# FixH family protein: a minibinder worked through replacement by replacement

The target is a FixH family protein from Methylobacterium, and the binder is a 77-residue minibinder.

Target sequence: MGTGVALASSFSRGSSDPYAFELVEREVKQGYGTTILVRLVDERTGKVVPDAVLFISRIDMSPHGMAAMTAPLELQADTMPGYYRFETDLSMEGAWALTLAAKIPGHPNPIQRRLVLQAVP

Starting binder sequence: DYSEDEIEDIILKFMKKAQKKGAKSNEKILSEVVQLIMDEYGLTSEEDREKIKNVLINKFGFSPEEAEKYVDNVFVQ

A model of the two together, with the target as the first chain:
Amino acid sequence: MGTGVALASSFSRGSSDPYAFELVEREVKQGYGTTILVRLVDERTGKVVPDAVLFISRIDMSPHGMAAMTAPLELQADTMPGYYRFETDLSMEGAWALTLAAKIPGHPNPIQRRLVLQAVP
Amino acid sequence: DYSEDEIEDIILKFMKKAQKKGAKSNEKILSEVVQLIMDEYGLTSEEDREKIKNVLINKFGFSPEEAEKYVDNVFVQ
């Protein structure tokens, strides 16, 4: 319902927070059952943030002007703290934008980022 | 009577617990958590619903339209 683009515009990575999402691998396999792994890090320390709660995750082909081309993202159980593993179905090769938002307990503002990954053969 | 900070903490606690189960989108998990919290904590009055909506807007950054969907898209248990 809500678009990831609108949320990304509302919450940019600001100078007021030191947190970043990172793709563990920037290239993933095009096709069914593809795994995407991200982690949340505190850039001041280089350490993973273990207790954040992800509440938005969306992937689409907006880098190719096809924002309506979305894919399911199912968060998987039992990853290491601070890591988020998704199963998805990437129907096309090319660039996909991954929009993520999380709350860090005790931190007043949500953390929201847009990452670009490549679906390859 | 729960403050906005307390409601935020409750939502995050339940989100974290639900995510341990996996295999759902985060938007679906949040929808279910909001419904569960309203039921479990008796937060069903108009005032309570508005407070939850305000938490989603002020603490999570949702638009008013998005927040209303979570609050109004209701109860299937």

Every structure here is a model, and every binding effect is a prediction scored from those modelled interfaces; nothing was measured.

## 1. K20E, I29T and D72V

The first round makes three replacements in the starting design: K20E in helix 1, I29T in a loop and D72V in strand 2. Predicted affinity increases, so all three carry forward. The contacts don't say why. Position 20 only grazes the target's A77 before and after, and positions 29 and 72 have no steady target contact with either residue. Two contacts elsewhere even disappear: the binder's K16 against the target's V53, and a backbone-to-backbone hydrogen bond between the binder's K24 and the target's L75. The gain belongs to the set, with no way to divide it.

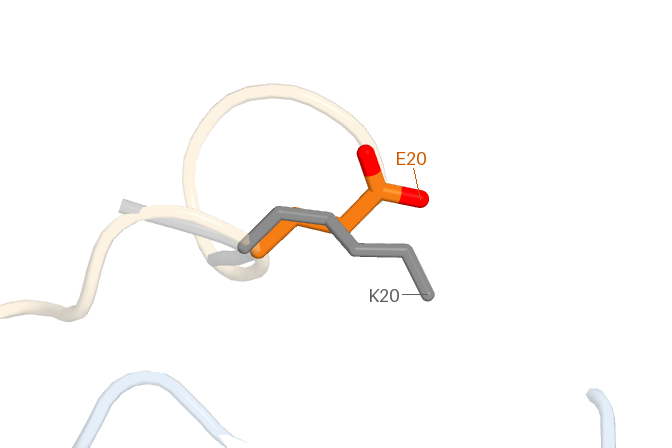
K20E on the binder, with the old side chain in gray and the new one in orange; target residues would be blue, but none is close enough to be drawn. Here and below, any dashes link polar atoms that lie close in one sampled model; some don't hold up in repeat predictions, and the text doesn't count them.

## 2. G22A and K59E

This round pairs G22A, in the loop after helix 1, with K59E in helix 3. The calculation strongly disfavors the pair, and the best design so far stays as it was. Before the change, G22 lightly touches the target's L75, Q76 and A77, while the backbone of K59 hydrogen-bonds to the target's K103. Afterwards the model can't place either residue with confidence, so there are no new contacts to compare. Simple charge repulsion isn't the answer at position 59, since glutamate and K103 carry opposite charges. The cause stays open.

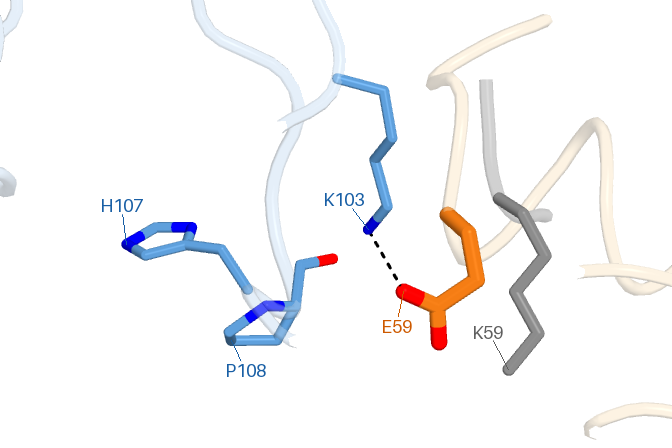
K59E on the binder, with the target's K103, H107 and P108.

## 3. M15L and K24R

M15L sits in helix 1 and K24R in strand 1. Predicted affinity decreases, and neither replacement is kept. L15 still packs against the target's V53 and F55, just as M15 does. K24 rests against the target's E74, whereas R24 makes only light contact with L73 and E74. Both replacements are conservative, and R24 keeps the positive charge that suits an acidic neighbor. The looser contact with E74 may contribute, but the visible differences are small and the two changes can't be separated.

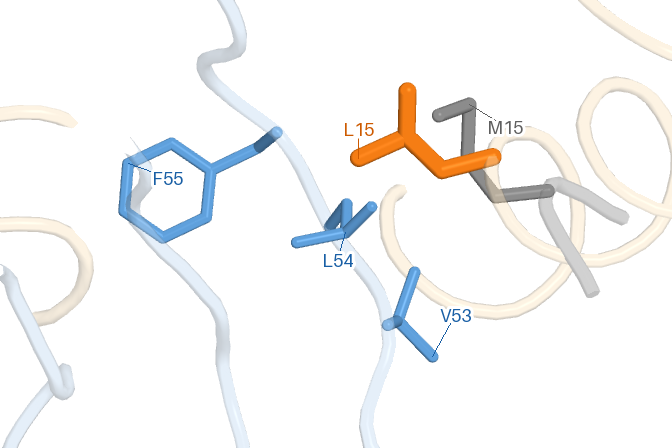
M15L on the binder, with the target's V53, L54 and F55.

## 4. F60L and F75L

Two phenylalanines become leucines here: F60L in helix 3 and F75L in strand 2. The calculation disfavors the pair by a wide margin, so the best design so far is unchanged. F60 packs on the target's F55 and K103, while L60 keeps only F55, perhaps because leucine is smaller and lacks the aromatic ring. Position 75 has no steady target contact either way. In helix 1, K16 gains packing on the target's V53 as M15 loses it. One missing contact with K103 looks too modest to account for such a large predicted drop.

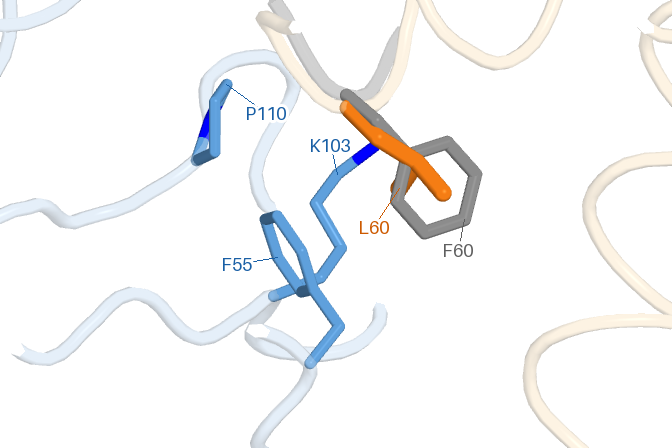
F60L on the binder, with the target's F55, K103 and P110.

## 5. E8F and Q19R

Both replacements fall in helix 1: E8F and Q19R. Predicted affinity decreases sharply, and both are dropped. In the best design so far, E8 forms a salt bridge with the target's K103. The side chain of Q19 hydrogen-bonds to the backbone of the target's L54 and packs on L75. With F8 and R19 in place, neither position has a confidently modelled contact. Phenylalanine has no charge to pair with K103, which is a likely part of the problem, although Q19R changes at the same time.

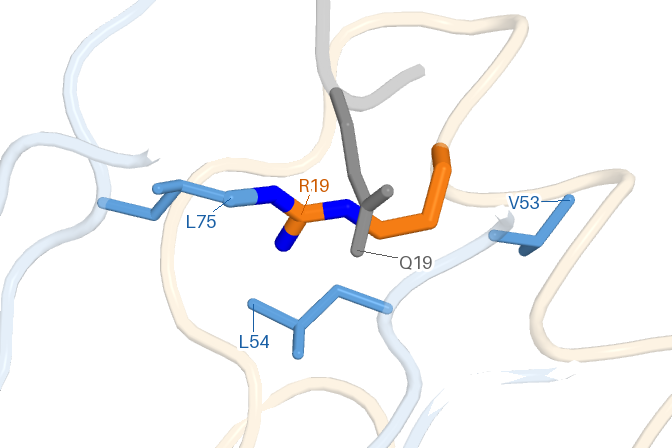
Q19R on the binder, with the target's V53, L54 and L75.

## 6. K24L, N26D and F75M

K24L and N26D lie in strand 1, and F75M in strand 2. The calculation disfavors this trio, which isn't carried forward. L24 gives up K24's contact with the target's E74, but gains packing and a backbone-to-backbone hydrogen bond with L75. N26 packs on the target's F55 and hydrogen-bonds to S57; D26 only brushes S57 and L73. M75 makes no steady target contact, and neither did F75. Packing on V53 passes from M15 to K16. Leucine can't offer E74 a positive charge, which may explain part of the loss, but three changes arrive together.

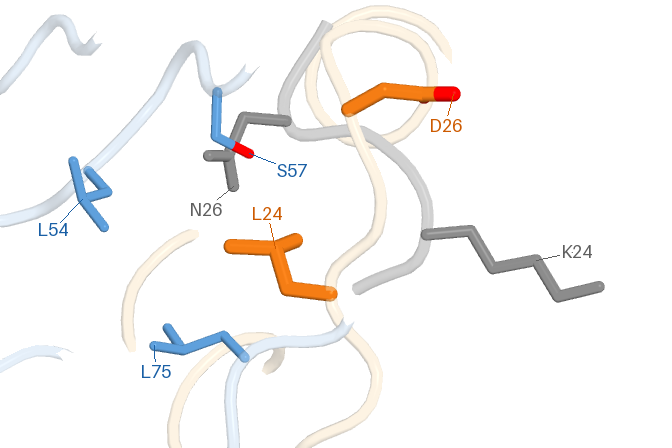
N26D and K24L on the binder, with the old binder laid onto the new pose and the target's L54, S57 and L75.

## 7. K59L and F60V

Neighboring helix 3 positions change together: K59L and F60V. Predicted affinity decreases by a large amount, leaving the best design so far in place. The K59 backbone hydrogen bond to the target's K103 goes, and L59 packs on F55 and K103 instead. V60 keeps F60's contact with F55 but not the one with K103. Around them, the binder's L12 and L30 gain packing on F55, while N26 and F62 lose it. Valine's small side chain probably covers less of this surface than phenylalanine does, though K59L may matter as much.

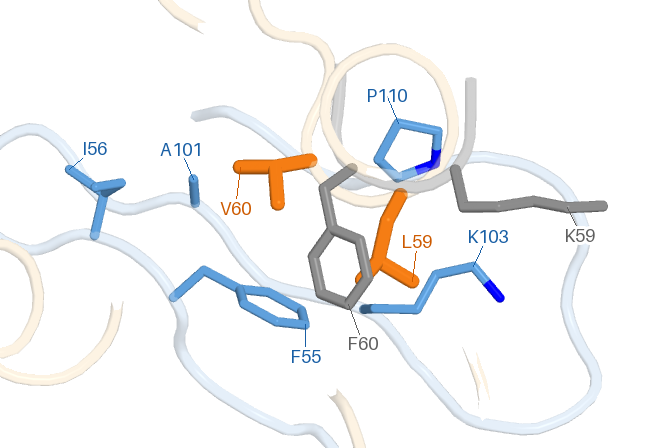
F60V and K59L on the binder, with the target's F55, I56, A101, K103 and P110.

## 8. E27I and E66K

This round swaps two acidic residues: E27I in strand 1 and E66K in helix 4. The pair is strongly disfavored by the calculation and goes no further. The binder shifts on the target, so contacts change beyond the edited sites. E27 lightly touches the target's F55 and I56, but I27 has no steady contact. K66 newly grazes I56, a greasy residue that offers its charge no partner. The binder's K28 gains a salt bridge with the target's E74, while N26 loses both its packing on F55 and its hydrogen bond to S57. With the whole pose moving, no single cause stands out.

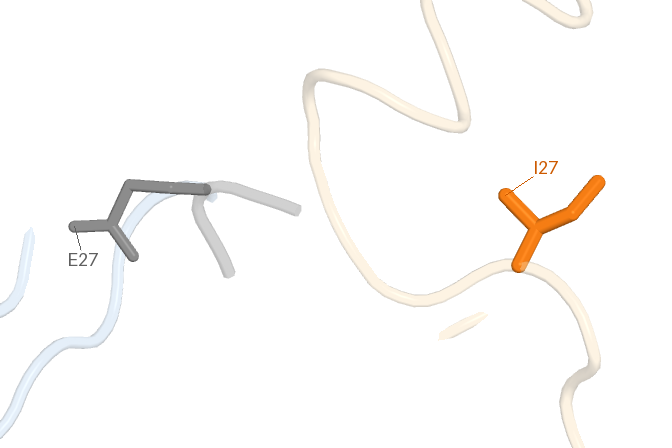
E27I on the binder, with the old binder laid onto the new pose; no target residue is close enough to be drawn.

## 9. G22R and V71P

Two loop positions change: G22R after helix 1, and V71P just before strand 2. Predicted affinity increases, and both replacements join the best design so far. G22 only skims the target's L75, Q76 and A77, whereas R22 packs on E74 and forms a salt bridge with it. V71 has no steady contact; P71 packs on I56, S57 and R58 and makes a backbone-to-backbone hydrogen bond with S57. The pose shifts too. K16 gains V53, and Q19 gains packing on Y84 and a side-chain hydrogen bond to the backbone of A52. M15 loses V53, and N26 loses F55 and S57. Pairing arginine with an acidic residue plausibly helps, but V71P may share the credit.

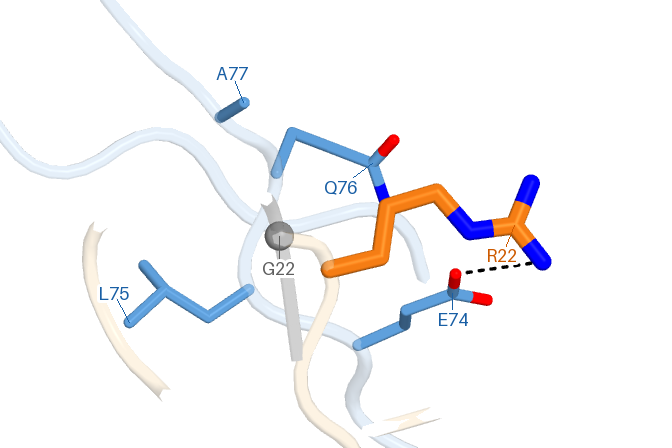
G22R on the binder, with the target's E74, L75, Q76 and A77.

## 10. M15F and F75L

M15F is in helix 1 and F75L in strand 2. The calculation favors the pair, and both carry forward. F15 packs on the target's F55, as M15 did, now with an aromatic ring. The larger change is in strand 2: F75 had no steady contact, while the binder's L75 packs on the target's L54, F55, I56, S57 and L75 and shares a backbone-to-backbone hydrogen bond with F55. Nearby, E66 gains packing on A6, Y70 on M1, and N73 a backbone-to-backbone hydrogen bond with S57. Lost are Q19's bond to A52, E27's salt bridge with R58 and P71's packing on I56. Greasy leucine suits this largely greasy strand, a likely reason for the gain, though M15F isn't tested apart from it.

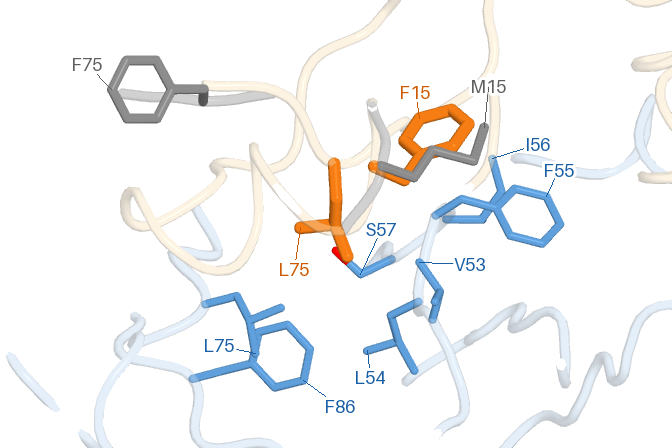
F75L and M15F on the binder, with the old binder laid onto the new pose and the target's V53, L54, F55, I56, S57, L75 and F86.

## 11. R22Y and F62L

Both replacements are in loops: R22Y after helix 1 and F62L after helix 3. Predicted affinity decreases markedly, so neither is kept. R22 packs on the target's E74 and forms a salt bridge with it, but Y22 packs on Q76 instead. F62 packs on L7 and F55, where L62 makes only slight contact with A6 and I56. The binder's Y70 also lets go of M1. Tyrosine is normally uncharged and can't replace the salt bridge, which may account for part of the drop; the weaker contact at position 62 may account for the rest.

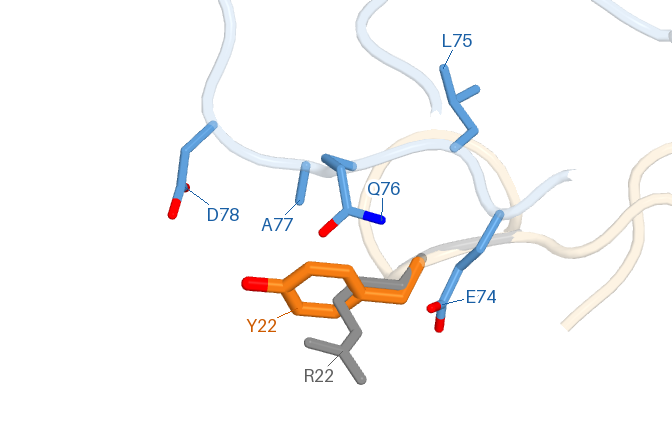
R22Y on the binder, with the target's E74, L75, Q76, A77 and D78.

## 12. F60L, Y70T and L75S

The replacements are F60L in helix 3, Y70T in a loop and L75S in strand 2. Predicted affinity is essentially unchanged, so the best design so far stays put. That is surprising given the contacts. L60 loses K103 but keeps F55, T70 loses M1, and S75 keeps its packing on L54 and F55 while giving up I56, S57 and the target's L75. The K59 backbone hydrogen bond to K103 and E66's packing on A6 also vanish. S75 does retain the backbone-to-backbone bond with F55, which may soften the loss, but the contacts don't fully explain the level result.

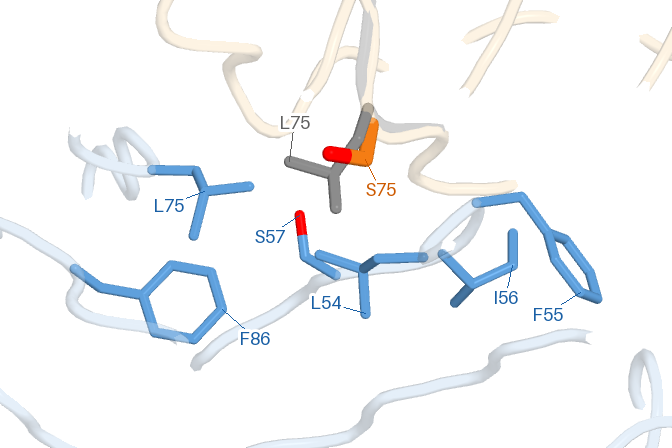
L75S on the binder, with the target's L54, F55, I56, S57, L75 and F86.

## 13. E8Y and P71R

E8Y is in helix 1 and P71R in the loop before strand 2. The calculation strongly disfavors the pair, and it is set aside. E8 holds a salt bridge with the target's K103, while P71 now only brushes G4. After the replacements, neither residue has a reliable modelled position against the target. As with phenylalanine in round 5, tyrosine gives up the negative charge facing K103, a plausible cause. P71R came along, so the effect can't be pinned on position 8 alone.

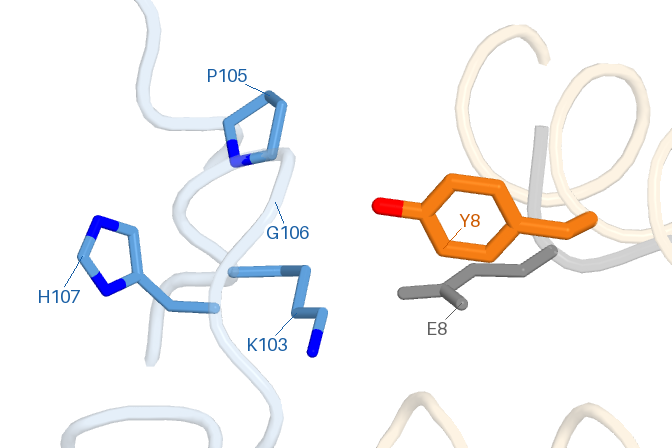
E8Y on the binder, with the target's K103, P105, G106 and H107.

## 14. Q19I and L75V

This round combines Q19I in helix 1 with L75V in strand 2. Predicted affinity decreases, and the best design so far is retained. I19 packs on the target's V53, L54 and L75, slightly more than Q19 does, but it loses the side-chain hydrogen bond to the backbone of L54. V75 keeps L54, F55, I56 and the backbone-to-backbone bond with F55, while giving up S57 and the target's L75. Isoleucine has no polar group to replace glutamine's bond, and that may outweigh the added greasy contact.

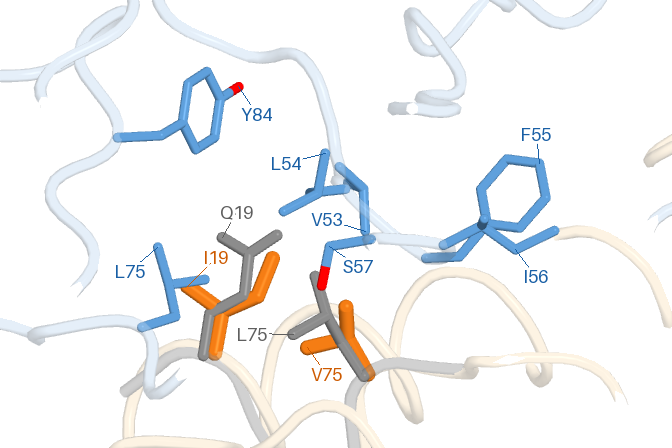
L75V and Q19I on the binder, with the target's V53, L54, F55, I56, S57, L75 and Y84.

## 15. R22Y and F62V

R22Y returns, this time with F62V, again in the two loops. The outcome is a large decrease in predicted affinity, and neither replacement carries forward. Y22 packs on the target's E74 and Q76, so it stays near the acidic residue but without R22's salt bridge. V62 has no steady target contact, whereas F62 packs on L7 and F55. Valine is probably too small to fill phenylalanine's place. Since both R22Y rounds also alter F62, the two positions remain entangled.

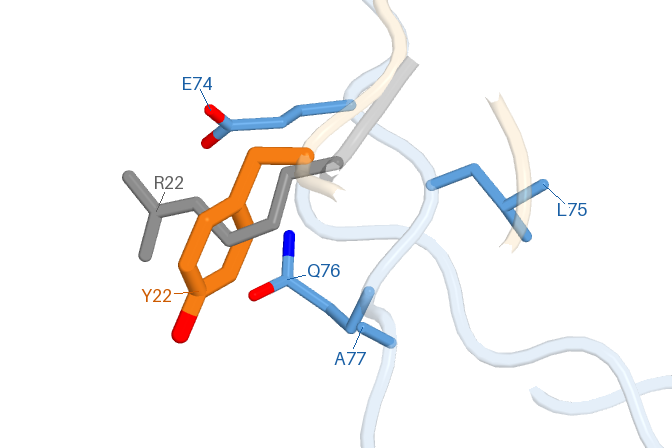
R22Y on the binder, with the target's E74, L75, Q76 and A77.

## 16. R22Q, F60Y and N73G

R22Q is in a loop, F60Y in helix 3 and N73G in strand 2. The trio is disfavored by the calculation and isn't adopted. Q22 packs on the target's A77 and loses the salt bridge with E74. Y60 keeps F60's contacts with F55 and K103. N73 packs on and hydrogen-bonds to R58, with a backbone-to-backbone bond to S57; G73 has only a backbone-to-backbone bond, now with F55. E27 gains a salt bridge with R58, but E8 loses the one with K103, and the binder's L75 loses the target's L75. Glutamine's lack of charge opposite E74 is one likely contributor among several.

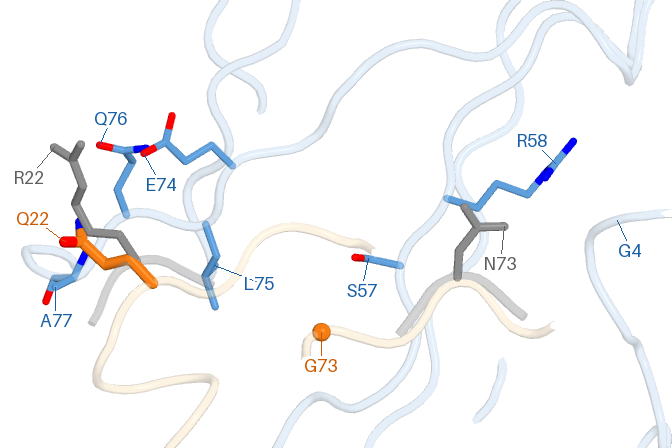
R22Q and N73G on the binder, with the target's G4, S57, R58, E74, L75, Q76 and A77.

## 17. A23L, K24W and V72W

Three replacements introduce bulk: A23L in a loop, K24W in strand 1 and V72W in strand 2. Predicted affinity falls steeply, and none is kept. L23 loses A23's backbone-to-backbone hydrogen bond with the target's L75. W24 packs on L73 rather than E74, and W72 still packs on I56. The pose shifts, costing S25 its hydrogen bonds to S57 and L73, and E66 its packing on A6. R22 gains A77, E27 a salt bridge with R58, and P71 packing on R58. The added bulk may disturb the strand's fit, though which residue does so is unclear.

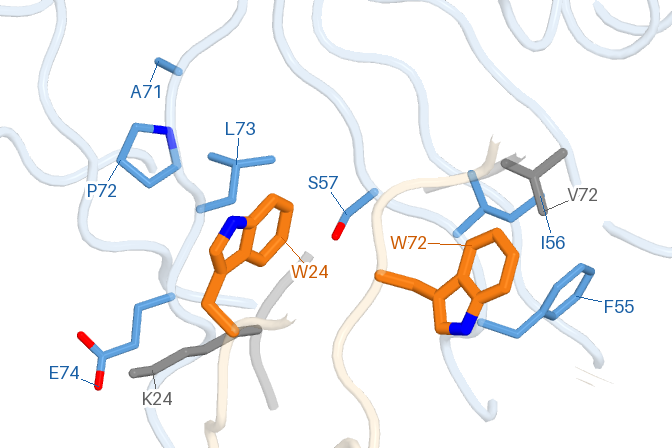
K24W and V72W on the binder, with the target's F55, I56, S57, A71, P72, L73 and E74.

## The resulting design

The overall best is the design from round 10, carrying K20E, I29T, D72V, G22R, V71P, M15F and F75L. Its predicted affinity is far better than the starting design's.

Final binder sequence: DYSEDEIEDIILKFFKKAQEKRAKSNEKTLSEVVQLIMDEYGLTSEEDREKIKNVLINKFGFSPEEAEKYPVNVLVQ

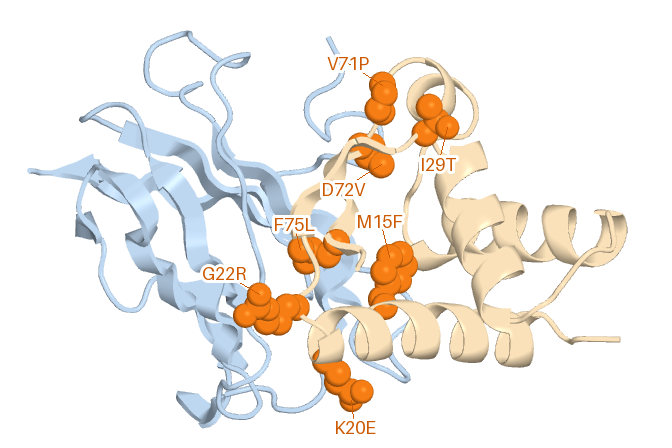
The whole final complex, with the target in pale blue, the binder in pale orange and the side chains that differ from the start as orange spheres.

## What this target wants from a binder

The predictions favor matching charge at two places. Opposite the target's K103, keep an acidic residue at position 8: both aromatic substitutes came with large predicted losses, though each had a partner. Opposite E74, favor arginine at 22; tyrosine and glutamine there appear only in disfavored sets. K24 is also best left alone, as arginine, leucine and tryptophan all sit in disfavored combinations.

Between those charges, the target's V53, L54, F55 and I56 call for greasy cover. F15 and L75 supply it in the final design, and L75 adds a backbone bond to F55. Position 75 has some tolerance, since serine was part of a neutral set. F62 looks worth keeping, because leucine and valine both lose contact, although R22Y accompanied each. F60 is less clear: leucine appears in one strongly disfavored set and one neutral one.

Polar side chains still matter at the edges. Q19 reaches the backbone of L54, and N73 reaches R58; replacements that remove those bonds are disfavored, always in company. K59 is best left as it is, for reasons the contacts don't settle. Avoid trading away charge near K103 or E74, shrinking F62, or adding bulk across positions 23, 24 and 72 together.